# Side-chain swaps in a minibinder against an N-acetyltransferase

The target is an N-acetyltransferase.

Target sequence: MDTRTARLSLHPVDELEARRIRDRAPDTDDTWADDYPFDGDLAAIGGFLRATEQNGDQRPFGYYQIRRQSDGLAVGGIGFKGRPDGDVVEVGYGLAPSARGQGYATEALMTVMQIAAAHGVTTIRADTDLDNVASQRTLEKAGFAQVGADSELYYFEARIAR

Starting binder sequence: MRVSLVEWLARREGRLPRAARRLFRFLARFPSFRRLEVSEAEARRMLRRLEEFAREHPEEVRHGRYGDPQEVMAYLARPD

Predicted structure:
Amino acid sequence: MDTRTARLSLHPVDELEARRIRDRAPDTDDTWADDYPFDGDLAAIGGFLRATEQNGDQRPFGYYQIRRQSDGLAVGGIGFKGRPDGDVVEVGYGLAPSARGQGYATEALMTVMQIAAAHGVTTIRADTDLDNVASQRTLEKAGFAQVGADSELYYFEARIAR
Amino acid sequence: MRVSLVEWLARREGRLPRAARRLFRFLARFPSFRRLEVSEAEARRMLRRLEEFAREHPEEVRHGRYGDPQEVMAYLARPD
């Protein structure tokens, strides 16, 4: 079941759709932006497929294709890095370059935070590269706070009351 | 003698190959991993398996997308 936002539709992919994304082999029902998918989406899809094959359907904690409502194109992905561990999940996201800078990532993040909260999650974690200022700002706008860093990444956390 | 696996690995983090260090840092964010207390023999085995997993899944390490962390933890815990 897709989850709609003001400007996006977050589509939880199934195994067949994930294989098409992995193979860069859209069928006639797929409407992808020219710059979708990118390597980050392929890595996420690979992990989703392996987990699905071993443990069954990962949804709602799988990969969501981010679809723009204005033209129906898939422009990115947002998803969970595994099922909840107690009350904690990790998330990752990315947008095709053509879709960046319009607040879509913030909008998608806030939506998956609500999905996670409906399933008992109270802590959502993310990370981003030290030099990725855009992602750092996106996470802050979505309500994440920086909680740490190492030589490669900043670590962010959002607490969700529910 | 039992040790906190996370603390035991953290003291050795600087000697890990980069891929294994990234995987360790990812796992260390999860409560079930942080709670692990093991013998030193178990910790050494789990360290070997951590390095093995990271070496066998280079694309996942490069992108920080490891699938289900509980599956990874189960892999580390398998006996020799």

All structures and effects on binding described here are computed predictions, and none is a laboratory measurement.

1. The binder swap D68E is expected to reduce affinity sharply. In the starting design, D68 sits in a loop and only grazes target A51, N55, Q58 and G82. With glutamate, the binder can no longer be placed reliably, so there are no new contacts to interpret. Because the charge is unchanged, the extra length is the likely difficulty. The starting design remains the parent, the best design so far, on which the next swap is made.

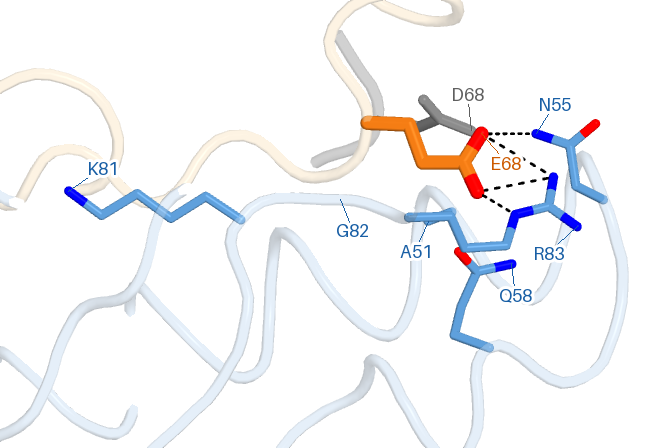
D68E is shown with target A51, N55, Q58, K81, G82 and R83, with the old side chain gray, the new one orange and target residues blue. Throughout, dashed lines are the polar contacts of just the one model drawn; the text follows the consensus of the predictions, so the two can differ.

2. R65S is predicted to be helpful. The binder's loop arginine lies against target A43, A44 and G92, but it also brings its positive charge close to target K81. Serine keeps the contact with A43 and carries no charge. Relief of the repulsion plausibly outweighs the lost packing, and this design becomes the parent.

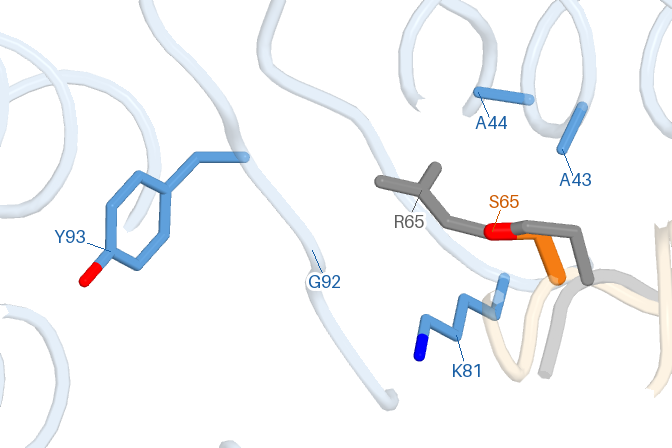
R65S is shown with target A43, A44, K81, G92 and Y93.

3. H63Q gives a poorer predicted binder than the parent. Histidine and glutamine at this position in binder helix 5 both rest against target D39, G40 and A43, so the local contacts do not explain the difference. Elsewhere, binder F53 loses its contact with target R50, which may contribute. H63 stays.

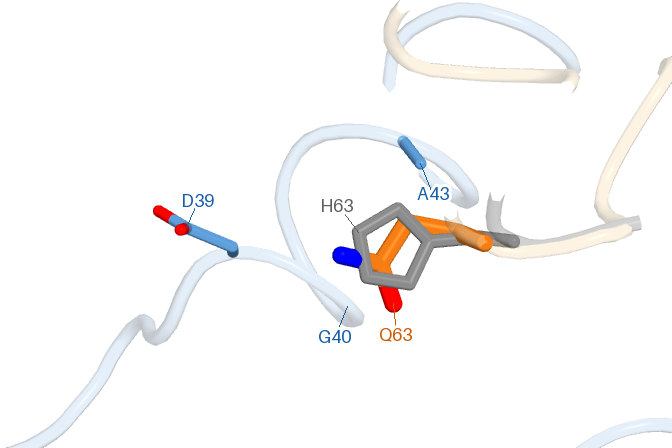
H63Q is shown beside target D39, G40 and A43.

4. P31A is predicted to be harmless, scoring about level with the parent. The proline in binder helix 3 leans on target D85, whereas alanine reaches the same residue through a backbone hydrogen bond. Binder F26 also loses contact with target E90. These changes appear to balance, and the swap is not carried forward.

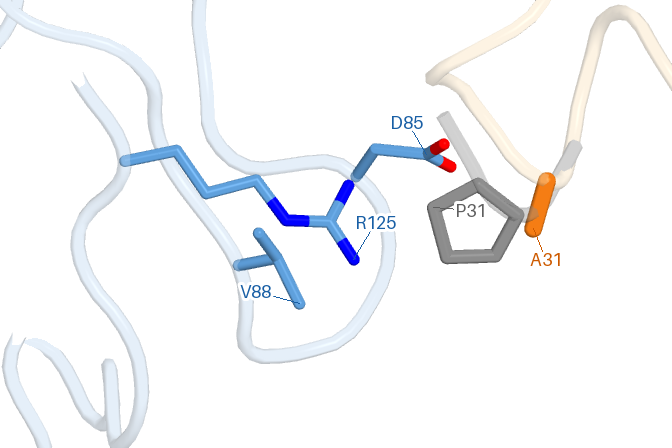
P31A is shown with target D85, V88 and R125.

5. F26S and D68E together score below the parent. F26, in binder helix 2, lies against target K81 and E90, while serine only brushes E90. Binder D68 in this parent touches target G82 and forms a salt bridge with R83. Glutamate keeps both interactions, adds contact with target A51, and makes hydrogen bonds involving Q54 and the R83 backbone. More contacts at one position evidently do not guarantee a better design. The cost could lie in the lost aromatic ring or in the glutamate, already unfavorable in design 1, and neither swap is kept.

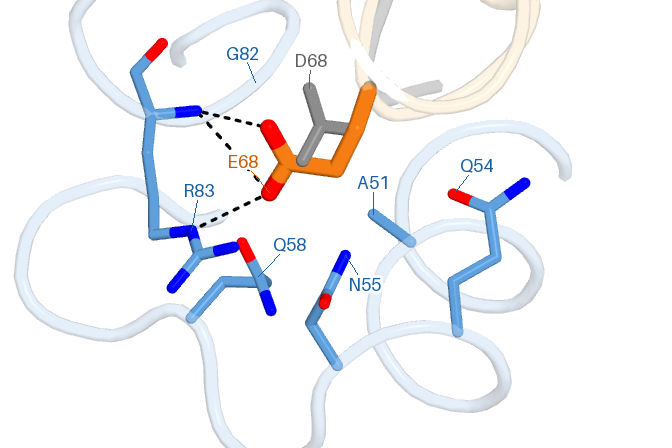
D68E is shown with target A51, Q54, N55, Q58, G82 and R83.

6. D68S with P69F is expected to enhance affinity. Serine gives up the salt bridge to target R83 and makes only glancing contacts. Binder P69, in helix 6, scarcely reaches the target, but phenylalanine meets target D85 and forms a backbone-to-backbone hydrogen bond with K81. Proline lacks an amide hydrogen and restricts the chain, so replacing it may permit this pairing. Binder Q70 also gains packing and a hydrogen bond with target R83, and binder H57 gains a hydrogen bond to target R50. Neither swap can be credited alone, and both pass into the new parent.

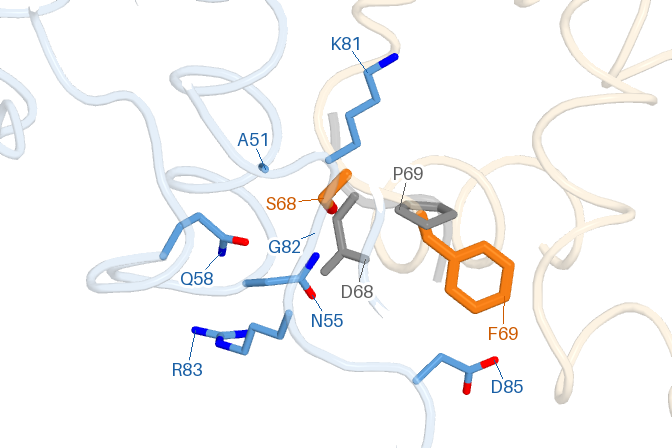
D68S and P69F are shown with target residues including K81, G82, R83 and D85.

7. F69M leaves predicted affinity essentially unchanged. Methionine preserves the backbone pairing with target K81 and the contact with D85, although binder Q70 no longer rests against target R83. This suggests that an aromatic ring is dispensable at position 69 when those interactions survive. The parent keeps F69.

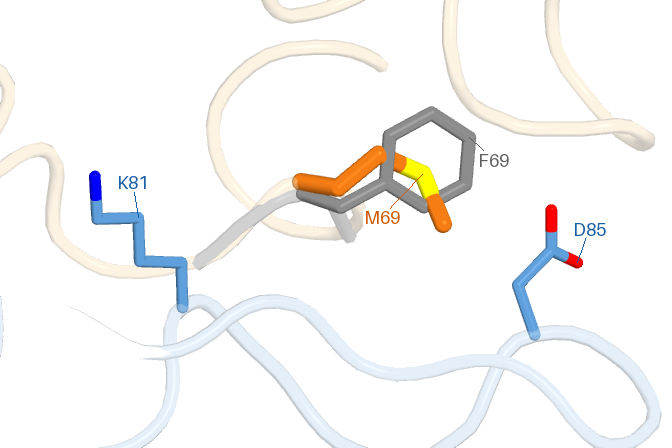
F69M is shown beside target K81 and D85.

8. R29D with E60D is computed to be strongly unfavorable. In the parent, binder R29 extends from helix 2 to form salt bridges with target E90 and D127. It also lies against target Y155 and makes hydrogen bonds involving R125, A126 and F156. Binder E60, in helix 5, touches target A43 and pairs with R50. The altered binder has no dependable predicted placement. Charge reversal beside acidic target residues is a likely cause, but the shorter reach at position 60 may also matter. Both swaps are dropped.

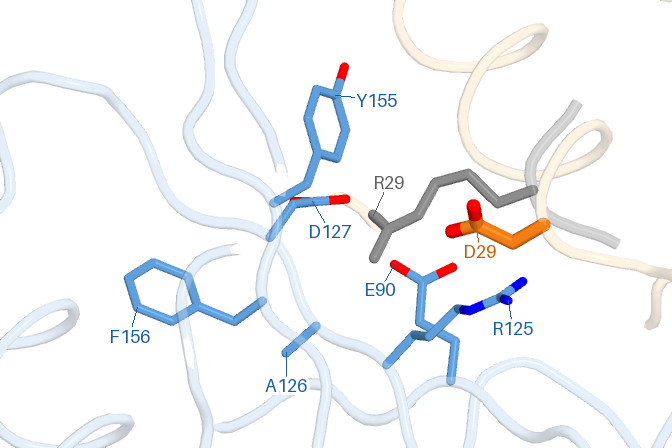
R29D is shown with target E90, R125, A126, D127, Y155 and F156.

9. S68L gives a much poorer predicted binder. Serine only skims the target, whereas the leucine backbone hydrogen-bonds to that of target K81, and binder Y66 gains contact with target F80. However, binder H57 loses its hydrogen bond to target R50, and binder H63 loses contact with target D39. Taken with the glutamate designs, this suggests that a larger residue at position 68 disturbs the fit around the loop. S68 stays.

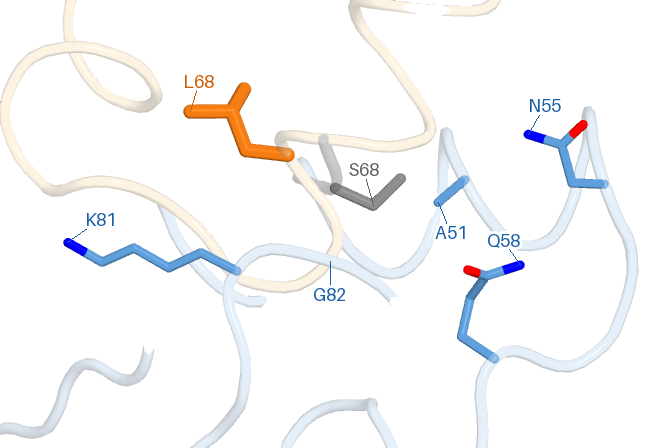
S68L is shown with target A51, N55, Q58, K81 and G82.

10. E59V with G64D scores far below the parent. Binder position 59, in helix 5, hardly reaches target A43 with either side chain. The binder's loop residue G64 makes a backbone hydrogen bond to target K81, which aspartate exchanges for faint contacts, and binder S65 loses its packing against target A44. Glycine can adopt backbone angles that other residues resist, so its loss is the likelier cause, though this pair cannot establish that. Neither swap is retained.

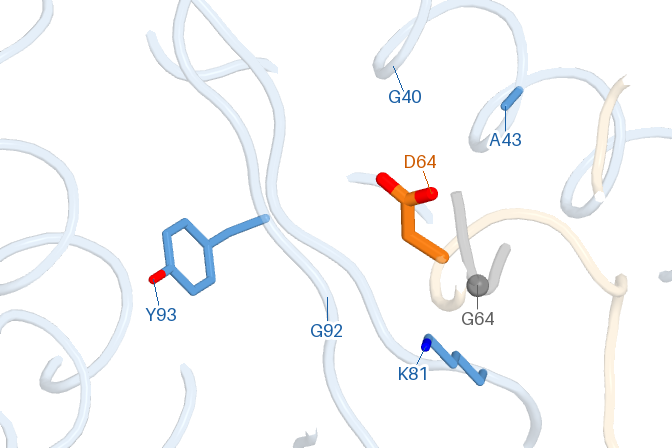
G64D is shown with target G40, A43, K81, G92 and Y93.

11. H57E is predicted to be very harmful. The binder's loop histidine both lies against target R50 and hydrogen-bonds to it. Glutamate replaces these interactions with a salt bridge, while binder H63 loses contact with target G40. Because R50 already pairs with binder E60 and E71, another carboxylate may crowd negative charge together while sacrificing the ring's packing. The parent is unchanged.

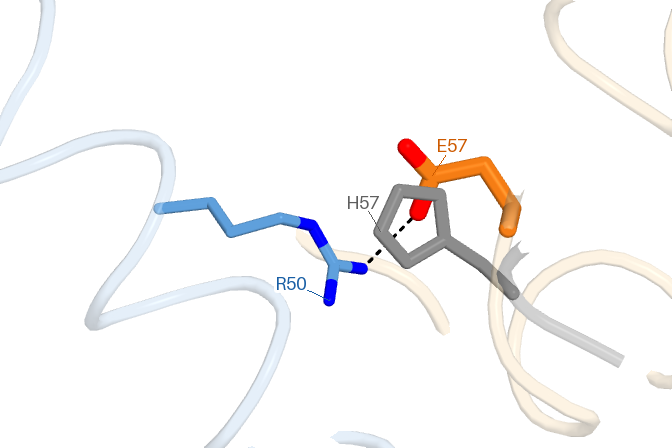
H57E is shown beside target R50.

12. F26Y with E71W is expected to reduce affinity. Tyrosine adds a hydrogen bond to target E90 but loses contact with K81. Binder E71, in helix 6, lies along target R50, A51 and Q54 and forms a salt bridge with R50, while tryptophan retains only packing against R50. The whole binder shifts, and its helix 2 arginines rearrange: R21 loses its salt bridge to target E152, and R22 trades target D129 for D150. Added bulk at either position could drive the shift, and both swaps are set aside.

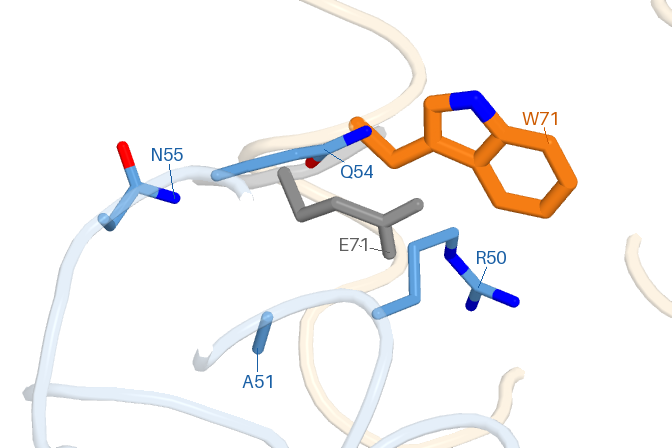
E71W is shown with target R50, A51, Q54 and N55.

13. E71Q is computed to be favorable. Glutamine is nearly the same size as glutamate and keeps the fit along target R50, A51 and Q54. It replaces the salt bridge with hydrogen bonds to R50 and Q54, while binder R22 loses its salt bridge to target D129. An amide both donates and accepts hydrogen bonds, which may suit this spot when binder E60 already offers R50 a countercharge. This design becomes the parent.

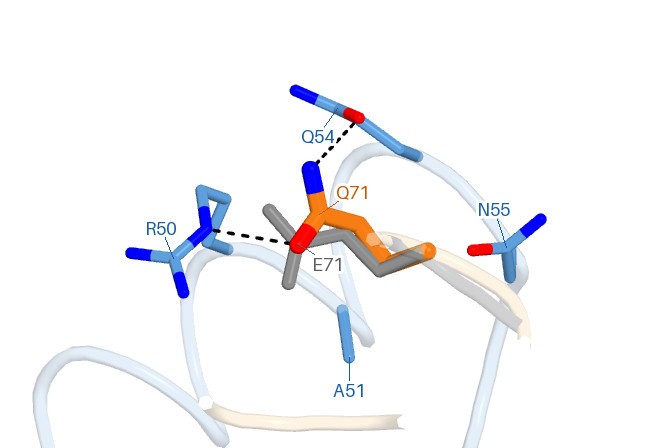
E71Q is shown with target R50, A51, Q54 and N55.

14. G64Y is expected to reduce affinity greatly. Tyrosine keeps the backbone hydrogen bond to target K81 and adds contacts with D127 and L153, and binder R22 regains its salt bridge to target D129. The contacts do not account for the loss. Together with design 10, the result suggests that the loop depends on glycine's small size or backbone freedom. G64 stays.

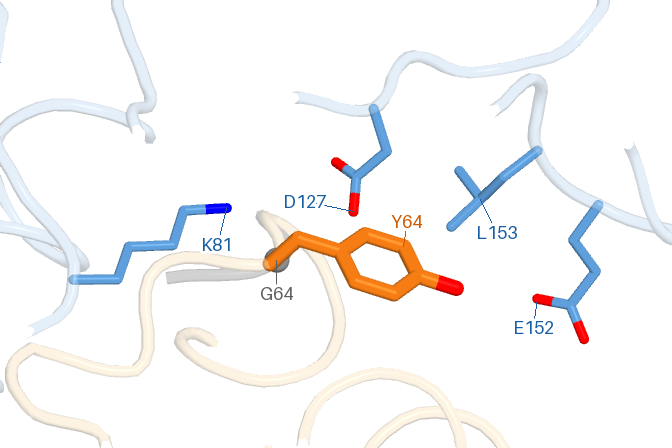
G64Y is shown with target K81, D127, E152 and L153.

15. H63Q, made on the current parent, is predicted to be harmless, with no clear gain. Glutamine again preserves the contacts with target D39, G40 and A43, and binder E60 gains contact with A43. The same swap is unfavorable in design 3, before the changes at binder positions 68, 69 and 71, so its effect seems to depend on the surrounding sequence. The parent retains histidine.

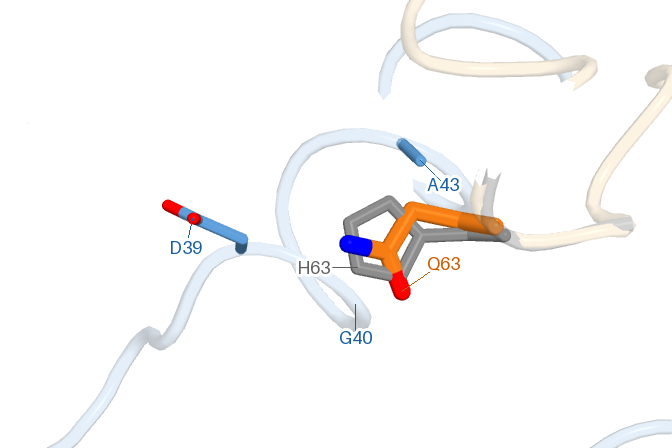
H63Q is shown with target D39, G40 and A43.

16. G67A scores below the parent. The binder's loop glycine lightly touches target G47, F48, R50 and the stretch from F80 to G82, whereas alanine grazes only K81. The backbone hydrogen bond to target K81 passes from binder G64 to S65, and contact with target A43 passes from binder H63 and S65 to Y66. Even a methyl group appears to reseat the loop, and the swap is not kept.

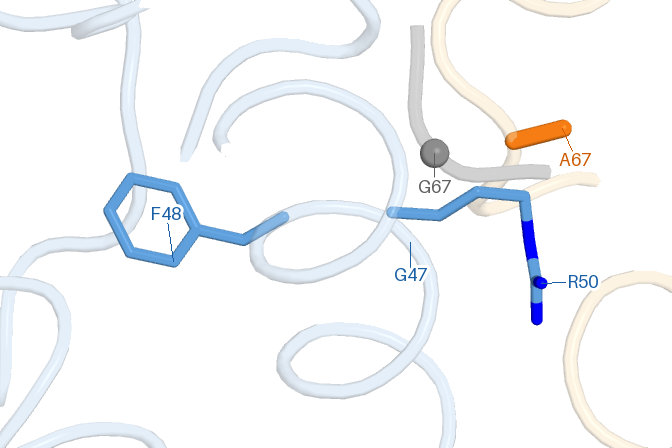
G67A is shown with target G47, F48 and R50.

The best design overall is design 13, which carries R65S, D68S, P69F and E71Q and is a far better predicted binder than the starting design.

Final binder sequence: MRVSLVEWLARREGRLPRAARRLFRFLARFPSFRRLEVSEAEARRMLRRLEEFAREHPEEVRHGSYGSFQQVMAYLARPD

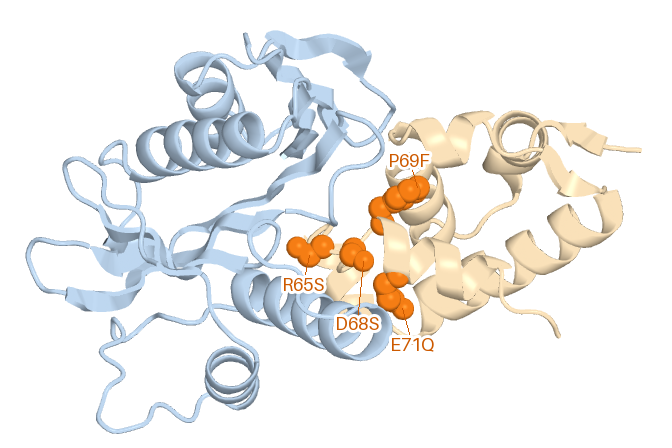
The whole final complex is shown with the target pale blue, the binder pale orange and the side chains that differ from the start as orange spheres.

The predictions favor a binder that presents positive charge along helix 2. Binder R18, R21 and R22 pair with target E152, and binder R25 with target D150, although no swap tests these arginines. Binder F26 lies against target K81 and E90, binder R29 against target Y155, and binder residues 30 to 32 around target D85. Designs that replace F26 or R29 score lower, but each includes a second swap.

Around target R50, the predictions favor mixed chemistry: a histidine ring at binder position 57, a glutamate at 60 and a neutral amide at 71 that also reaches target Q54. Near target A43 and the stretch from K81 to D85, they favor a compact binder loop, with glycine at 64 and 67 and a small, uncharged serine at 65 and 68. Phenylalanine and methionine serve about equally at 69, where the backbone pairs with target K81. The predictions disfavor a positive side chain at binder position 65, longer side chains at 68, replacement of either loop glycine, and an acid at 57 or, probably, at 29.